Engineer: This site mixes greasy and charged surface. Helices and loops offer the target's cysteine, isoleucine, phenylalanine, alanine and methionine side chains, with arginines and aspartates set among them. How can a small helical binder cover the grease without leaving those charges unanswered? The target is an anti-sigma factor antagonist from Amycolatopsis, possibly one domain of it.

Target sequence: MNTPFPAVSVPAELTITTTDHEGARVLTPVGDLDAATAHVFAEALTDAVELGRPVVADLSRVEFLGCAGIRALFTAHDRAVSFTVVCDGARSLRRCLDVTGASAMVAVHPTLSRALAAAVAS

Starting binder, 64 residues: MPELTKEEIAQRVRMLIEAVEQGKNEEAIELFRQYLSIMDDESLRLFDEMMNSEEAKPYFPFLN

Computed backbone of the complex, before any changes:
């Protein structure tokens, strides 16, 4: 059978762990944040933001960050009382956040402990 | 058609390239953010693909 394009559904390759640390909600996506998976992440972020507590997105386990993932980060920033991101400065992903302007809008920290300290100090 | 056509999406990519070529980096970032906020999921998928094309990629090396 030869179809020119698959039906739009592709299995998601994303797992999100949610934990609480000192009143902050931490989301840890593992895998790719792209057009096929970003809606899962965006929904998890929306749920976390609606709790009215600090939200941390730990991108340490993210392998790819596409435009849909970047949009989810901007949306969380716009809605959250406090939104911070974990991304090590040595990662190419950090350069993506820097040049897209995300790191100018969203507080980005190299470690989870630094992000949590900043989130609770607010 | 309420969604953006492929041609309309391509035009937005060309506008971003033009802003970068003119050295208007802050305006390019603001346009990029604006486009992300208004596109539906299908339009965003096509936009992402075009931003990573061989024609566009040199202007946006930071995108994977």
């Amino acid at each position: 059978m030869n179809t020119p394009f698959p039906a739009v559904s592709v299995p998601a390759e994303l797992t999100i762990t949610t934990t609480d640390h000192e009143g902050a909600r931490v989301l840890t996506p593992v895998g790719d944040l792209d057009a096929a998976t970003a809606h899962v992440f965006a929904e998890a972020l929306t749920d976390a933001v609606e709790l009215g507590r600090p939200v941390v997105a730990d991108l340490s386990r993210v392998e790819f960050l596409g435009c849909a993932g970047i949009r989810a980060l901007f949306t969380a920033h716009d809605r959250a009382v406090s939104f911070t991101v974990v991304c090590d400065g040595a990662r190419s992903l950090r350069r993506c956040l820097d040049v897209t302007g995300a790191s100018a809008m969203v507080a980005v920290h190299p470690t989870l402990s630094r992000a949590l300290a900043a989130a609770v100090a607010s | 058609m309420p969604e953006l056509t492929k041609e309309e999406i391509a035009q937005r990519v060309r506008m971003l390239i033009e802003a970068v070529e003119q050295g208007k980096n802050e305006e390019a970032i603001e346009l990029f953010r604006q486009y992300l906020s208004i596109m539906d999921d299908e339009s965003l998928r096509l936009f992402d693909e075009m931003m990573n094309s061989e024609e566009a990629k040199p202007y946006f090396p930071f995108l994977n």

Analyst: One caution first: a structure prediction model supplies every pose and ranking here, and no assay has tested any of them. For the starting binder the model settles on no trustworthy placement, so its contacts can't be described. All replacements below are in the binder.

Engineer: The first mutant carries p.Glu26Lys and p.Ile29Gly in helix 2, and p.Leu44Asp in helix 3. How does it do?

Analyst: It comes out far ahead in the prediction and becomes the best design so far. A clear pose now exists. Asp44 sits against the target's Cys67 and forms a salt bridge with its Arg71, which leucine could not do. Lys26 lightly touches the target's Ala104 and Met105, while Gly29 lies close to Phe74, Thr100, Gly101, Ala102 and Met105. Opposite charges probably help at position 44, but the three replacements came together, so the gain can't be divided among them.

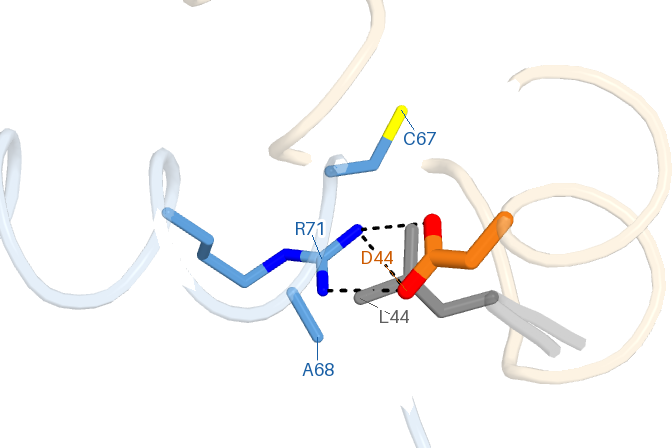
Close-up of p.Leu44Asp, with the old side chain in gray, the new one in orange and the target's Cys67, Ala68 and Arg71 in blue. The close-ups each come from a single predicted structure, whose polar contacts are dashed; the text follows the consensus of the predictions, so the two can differ.

Engineer: Next, p.Leu36Phe in helix 2 with p.Asp48Gly in helix 3?

Analyst: This mutant ranks far worse, and the best design so far stands. There, Leu36 lies against the target's Cys67, Ile70, Arg71 and Phe74, and its backbone hydrogen-bonds to Arg71. Asp48 meets Phe64, Gly66 and Cys67, its side chain hydrogen-bonding to the backbone of Cys67. With both replaced, the model loses a reliable pose. Glycine has no side chain to make that bond, which may contribute, though the bulkier phenylalanine could matter as much.

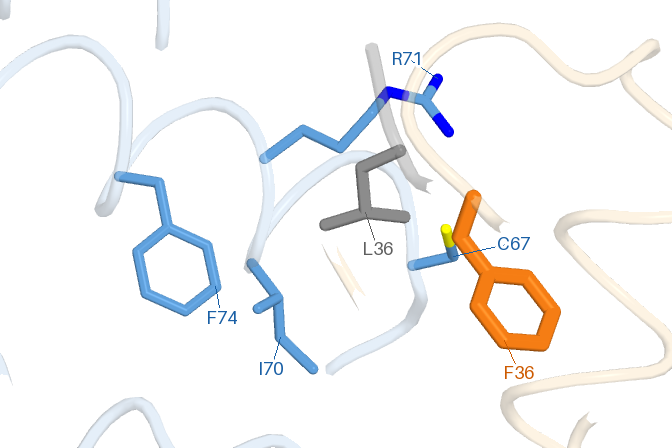
Close-up of p.Leu36Phe beside the target's Cys67, Ile70, Arg71 and Phe74.

Engineer: What about p.Leu36Asp together with p.Met39Arg, in the loop after helix 2?

Analyst: Far behind again, with no dependable placement, so nothing is carried forward. Leu36 had its broad contact with Cys67, Ile70, Arg71 and Phe74 of the target, and Met39 only grazed Cys67 and Arg71. A likely reason is that a charged aspartate suits the greasy part of that patch poorly. Arg39 would also bring positive charge towards the target's Arg71, so the blame stays shared.

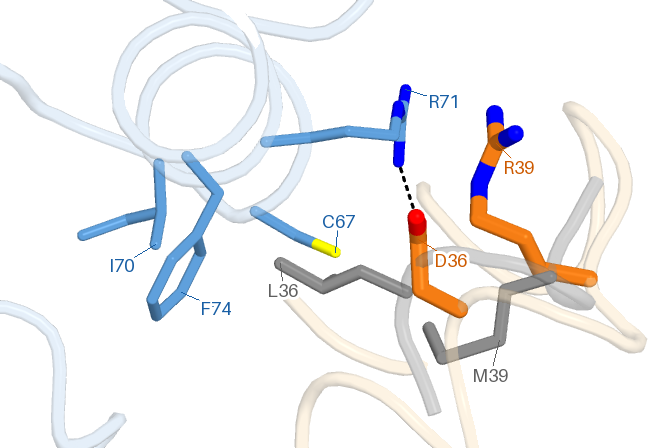
Close-up of p.Leu36Asp and p.Met39Arg, with the target's Cys67, Ile70, Arg71 and Phe74.

Engineer: Then p.Gly29Leu in helix 2 and p.Phe47Lys in helix 3?

Analyst: That pair ranks far worse, and the best design so far is unchanged. Gly29 had been making light contact with the target's Phe74, Thr100, Gly101, Ala102 and Met105, while Phe47 rested on Cys67. Neither new residue has a contact that can be trusted. Leucine may be too large for a spot where glycine sits so close to the target; lysine also gives up an aromatic ring for a charge. The mutant can't separate the two.

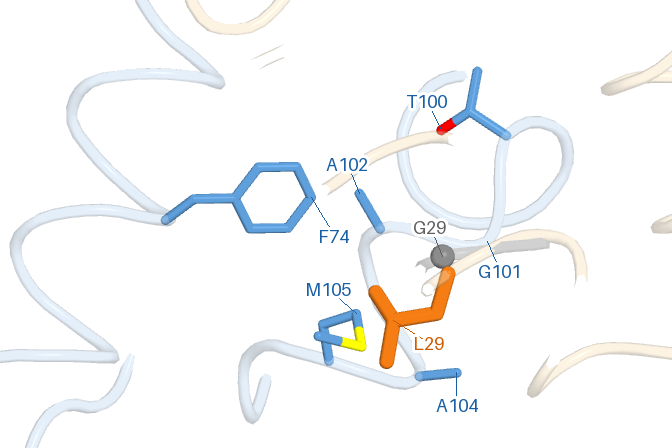
Close-up of p.Gly29Leu, laid onto the earlier design's pose, with the target's Phe74, Thr100, Gly101, Ala102, Ala104 and Met105.

Engineer: And a milder change at that helix 3 position, p.Phe47Leu, with p.Phe62Met in the C-terminal loop?

Analyst: Even so, the mutant comes out far behind in the prediction and is dropped. Phe47 had its contact with the target's Cys67, whereas Phe62 had no steady contact with the target at all. Leucine is still greasy but smaller and not aromatic, so lost ring surface is one possible cause. The contacts don't show what Met62 contributes.

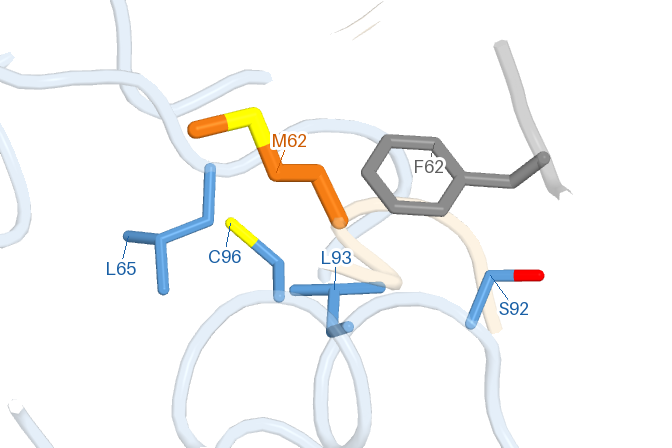
Close-up of p.Phe62Met, laid onto the earlier design's pose, with the target's Leu65, Ser92, Leu93 and Cys96.

Engineer: Staying in that loop, what do p.Phe60Gln and p.Phe62Asn do?

Analyst: They leave the ranking about level, so the best design so far stays as it was. Neither phenylalanine held a steady target contact, and neither polar substitute gains one. The one change is elsewhere: the binder's Met51 now reaches the target's Thr100. Residues that don't touch the target probably have little to lose at the interface, which fits the flat result.

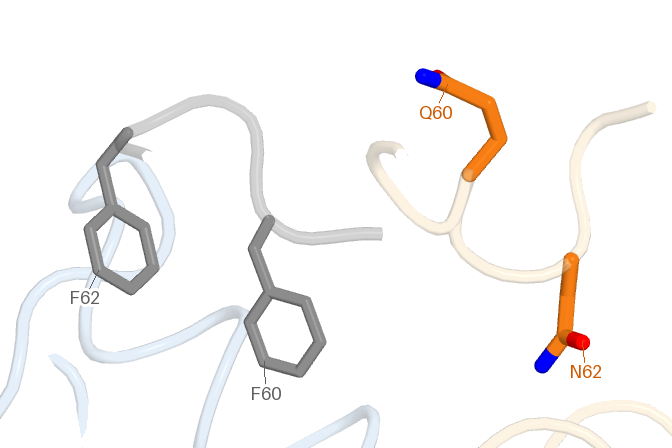
Close-up of p.Phe60Gln and p.Phe62Asn, with the old binder laid onto the new pose and no target residue near enough to be drawn.

Engineer: Now three polar replacements: p.Leu16Tyr in helix 1, p.Leu36Gln in helix 2 and p.Asp44Asn in helix 3?

Analyst: The mutant ranks worse, though it keeps a readable pose. Tyr16 still lies on the target's Thr100 and adds a hydrogen bond to that residue's backbone. Gln36 hydrogen-bonds to the backbone of Arg71 and to Thr75, but gives up leucine's contacts with Cys67, Ile70 and Phe74. Asn44 keeps a hydrogen bond to Arg71 in place of the salt bridge, and leaves Cys67. The binder also shifts, and Phe47 loses Cys67. New polar bonds apparently don't repay the lost greasy contact and charge pairing. The best design so far remains.

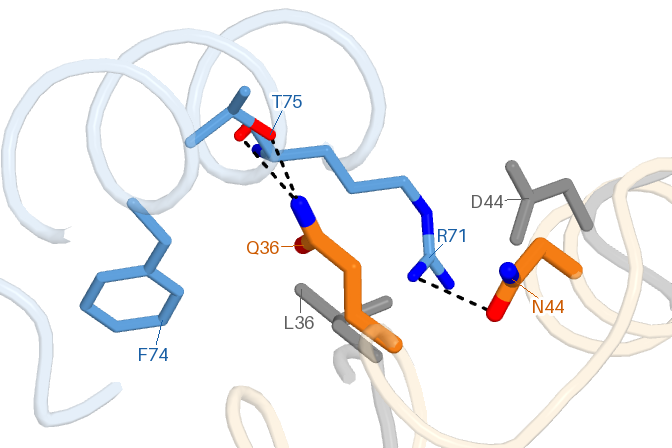
Close-up of p.Leu36Gln and p.Asp44Asn, with the old binder laid onto the new pose and the target's Arg71, Phe74 and Thr75.

Engineer: How about p.Phe32Asp in helix 2 with p.Tyr59Phe in helix 4?

Analyst: Far worse, and not adopted. Phe32 had been lying across the target's Ile70, Phe74, Thr100 and Ala102; Tyr59 had no steady contact with the target. The mutant has no reliable pose. Putting a negative charge where an aromatic ring met mostly greasy residues is the likelier problem, although p.Tyr59Phe was not tried separately.

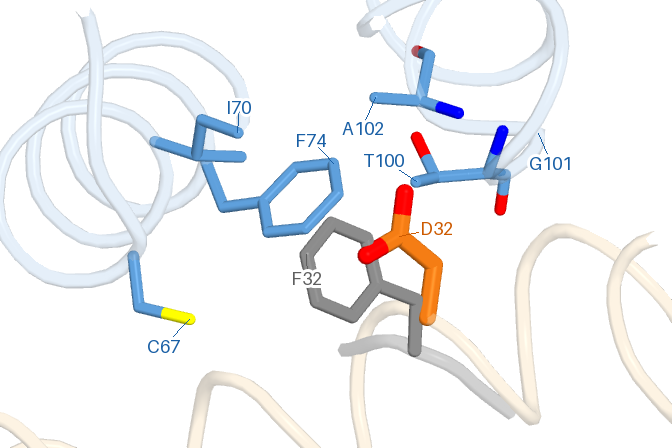
Close-up of p.Phe32Asp, laid onto the earlier design's pose, with the target's Cys67, Ile70, Phe74, Thr100, Gly101 and Ala102.

Engineer: Next come p.Lys26Arg and p.Leu36Tyr, both in helix 2.

Analyst: This one also comes out far behind, leaving the best design so far in place. Lys26 only brushed the target's Ala104 and Met105, and arginine keeps its positive charge. Leu36 had much more at stake, with Cys67, Ile70, Arg71 and Phe74 around it. Tyrosine is bigger and carries a polar hydroxyl, so a poor fit at position 36 is plausible but not isolated.

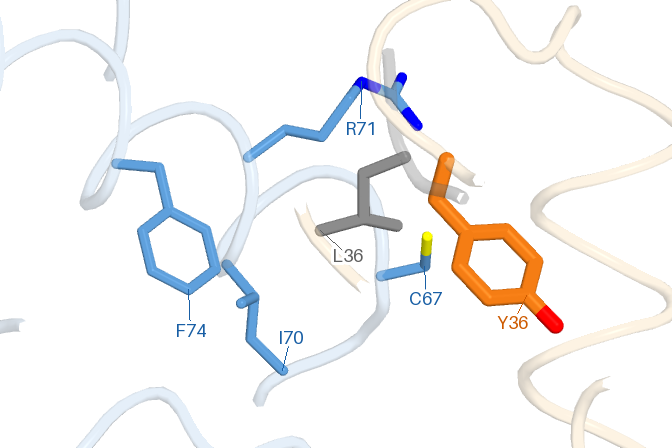
Close-up of p.Leu36Tyr, with the target's Cys67, Ile70, Arg71 and Phe74.

Engineer: And p.Leu16Tyr again, now with p.Phe32Gln and p.Asp44Val?

Analyst: It ranks far worse, with no placement to trust, and is set aside. In the best design so far, Leu16 touches the target's Thr100, Phe32 covers Ile70, Phe74, Thr100 and Ala102, and Asp44 pairs with Arg71 beside Cys67. Valine has no charge to offer that arginine, and glutamine replaces a greasy ring with a polar chain. Either loss could hurt; the result doesn't say which dominates.

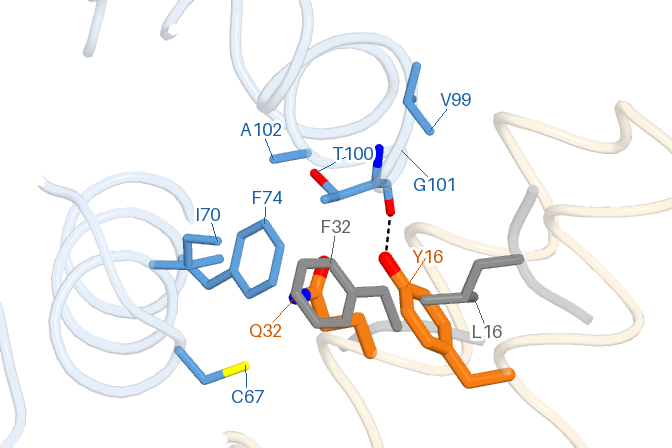
Close-up of p.Leu16Tyr and p.Phe32Gln, with the target's Cys67, Ile70, Phe74, Val99, Thr100, Gly101 and Ala102.

Engineer: What happens with p.Glu30Met and p.Arg33Tyr in helix 2, plus p.Asp48Met in helix 3?

Analyst: The prediction puts this mutant far behind, so the best design so far holds. Glu30 had lain against the target's Met105. Arg33 had met Phe74 and formed a salt bridge with Asp78, and Asp48 had its side-chain hydrogen bond to the backbone of Cys67. All three replacements remove charge, and neither tyrosine nor methionine can form a salt bridge like Arg33's. That may explain part of the drop, but not how much each position matters.

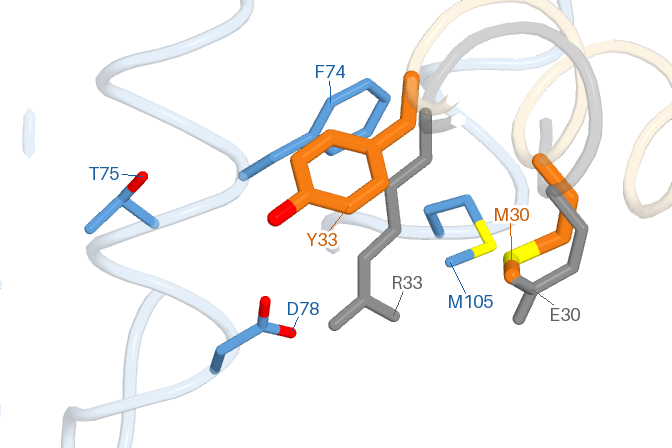
Close-up of p.Glu30Met and p.Arg33Tyr, laid onto the earlier design's pose, with the target's Phe74, Thr75, Asp78 and Met105.

Engineer: Then p.Asn25Pro in helix 2 and p.Met51Leu in helix 3?

Analyst: This mutant ranks better and becomes the best design so far. Asn25 had only light contact with the target's Gly101 and Ala104; Pro25 sits more firmly on Ala104. At position 51, methionine touched Cys96, while leucine touches Thr100. Less polar surface beside an alanine may favor proline, but the two replacements share the credit.

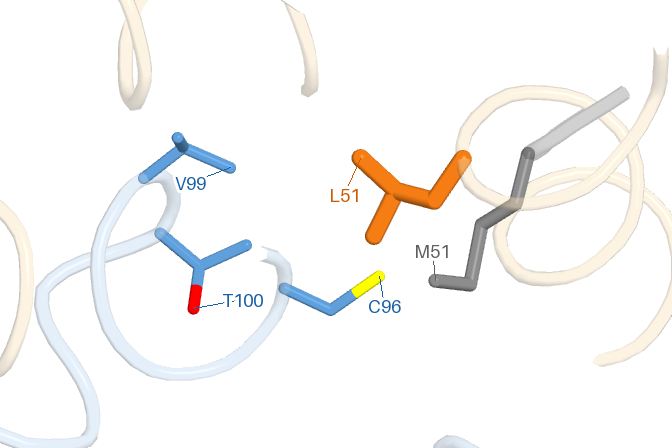
Close-up of p.Met51Leu, with the target's Cys96, Val99 and Thr100.

Engineer: On that new background, what do p.Phe32Tyr and p.Arg33Lys do in helix 2?

Analyst: They come out ahead in the prediction, and this pair is carried forward too. Tyr32 keeps the target's Ile70, Phe74, Thr100 and Ala102, though not the contact phenylalanine had with Cys67. Lys33 retains both the contact with Phe74 and the salt bridge with Asp78. Aromaticity and positive charge are preserved, which fits a tolerated change; the contacts don't explain why it is an improvement.

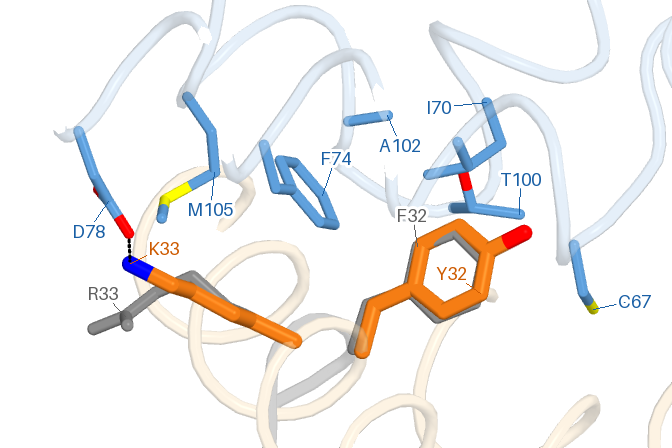
Close-up of p.Phe32Tyr and p.Arg33Lys, with the target's Cys67, Ile70, Phe74, Asp78, Thr100, Ala102 and Met105.

Engineer: Does p.Ala28Glu in helix 2 work alongside p.Leu51Tyr in helix 3?

Analyst: No, it ranks far worse, and the best design so far is kept. Ala28 had been lightly touching the target's Thr100 and Gly101, and Leu51 had been resting on Cys96 and Thr100. Both newcomers are larger, so crowding is a reasonable suspicion, but without a reliable pose it can't be checked.

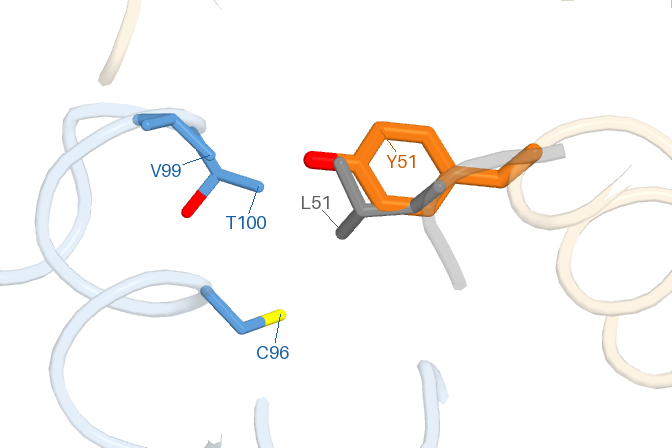
Close-up of p.Leu51Tyr, with the target's Cys96, Val99 and Thr100.

Engineer: And p.Val20Thr in helix 1 with p.Gly29Phe in helix 2?

Analyst: Far behind, even though new contacts appear. Thr20 swaps valine's greasy contact with the target's Val99 for a side-chain hydrogen bond to that residue's backbone. Phe29 lies on Phe74, Gly101 and Met105, and its backbone bonds to that of Thr100. But the binder moves: Leu16 loses Thr100, Glu30 loses Met105, and Tyr32 trades Phe74 for Cys67. Asp44 gains Gly66 and a side-chain hydrogen bond to the backbone of Cys67. Phenylalanine's bulk may be what displaces the helix. The best design so far is unchanged.

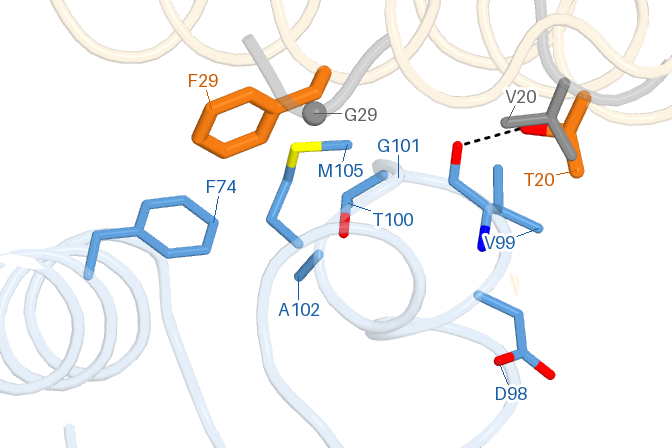
Close-up of p.Val20Thr and p.Gly29Phe, with the target's Phe74, Asp98, Val99, Thr100, Gly101, Ala102 and Met105.

Engineer: Next, p.Leu4Phe in the N-terminal loop, p.Leu16Ile in helix 1 and p.Tyr32Phe in helix 2?

Analyst: The mutant ranks worse and isn't taken up. Position 4 has no steady target contact before or after, and Ile16 still rests on the target's Thr100. Phe32 regains Cys67 but loses Ala102, and Met39's backbone no longer hydrogen-bonds to Arg71. That lost bond may play a part, but these small differences don't single out a culprit.

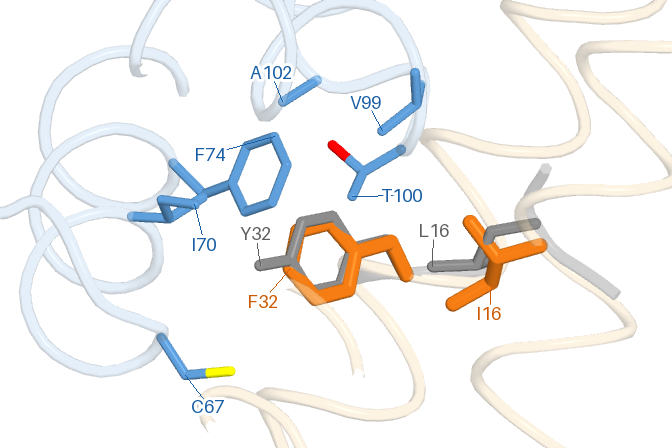
Close-up of p.Leu16Ile and p.Tyr32Phe, with the target's Cys67, Ile70, Phe74, Val99, Thr100 and Ala102.

Engineer: What about p.Leu16Ser with p.Gly29Met?

Analyst: It comes out far behind, with no trustworthy placement. Leu16 had been touching the target's Thr100, and Gly29 had been lying close to Phe74, Thr100, Gly101, Ala102 and Met105. Serine is smaller and polar, methionine far bulkier than glycine. Either mismatch could contribute.

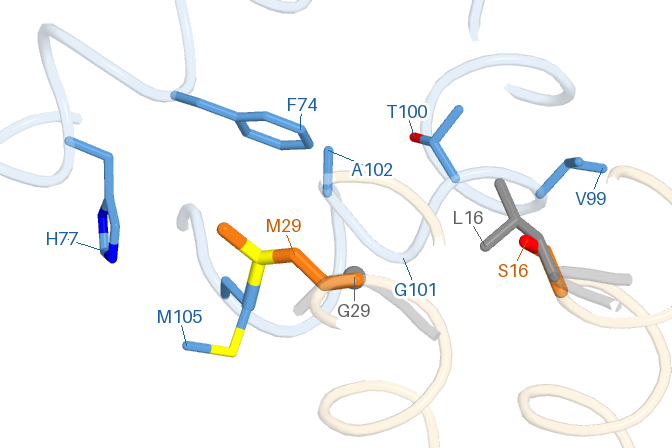
Close-up of p.Leu16Ser and p.Gly29Met, with the target's Phe74, His77, Val99, Thr100, Gly101, Ala102 and Met105.

Engineer: So which design finishes on top, and what does it teach?

Analyst: The mutant that added p.Phe32Tyr and p.Arg33Lys is the best overall, ranking far better than the starting binder, with a confident predicted interface.

Final binder: MPELTKEEIAQRVRMLIEAVEQGKPKEAGELYKQYLSIMDDESDRLFDEMLNSEEAKPYFPFLN

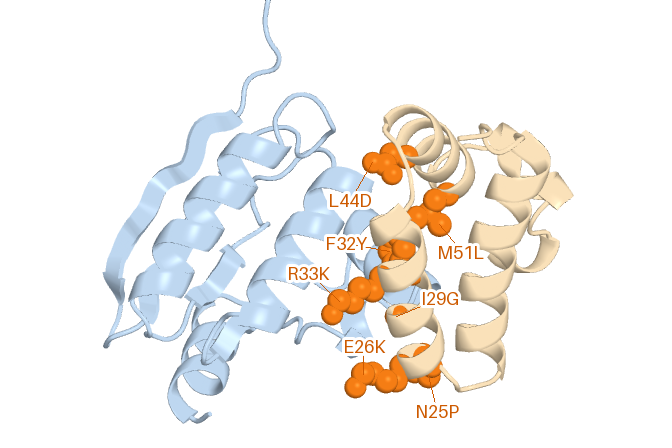
The whole final complex, with the target in pale blue, the binder in pale orange and the side chains that differ from the start as orange spheres.

Engineer: What, then, does this target want from a binder?

Analyst: The predictions favor a greasy core with charges placed at its edges. Leucine at 36 is central, meeting the target's Cys67, Ile70, Arg71 and Phe74; phenylalanine, tyrosine, aspartate and glutamine there all sat in mutants that fell behind. Position 32 wants an aromatic ring, and aspartate or glutamine is best avoided. Phe47 on Cys67, Leu16 on Thr100 and Val20 on Val99 also look worth keeping, and position 51 accepts methionine or leucine.

For charge, the predictions favor aspartate at 44 facing the target's Arg71, lysine or arginine at 33 facing Asp78, and aspartate at 48 for the backbone of Cys67. Glycine at 29 seems to suit the close approach there, since every mutant with leucine, phenylalanine or methionine ranked far worse. Phe60 and Phe62 make no steady target contact, and swapping both for polar residues changed little.

Almost all of these lessons come from replacements made together, so they are leanings rather than proofs, and whether the final design really binds is unknown.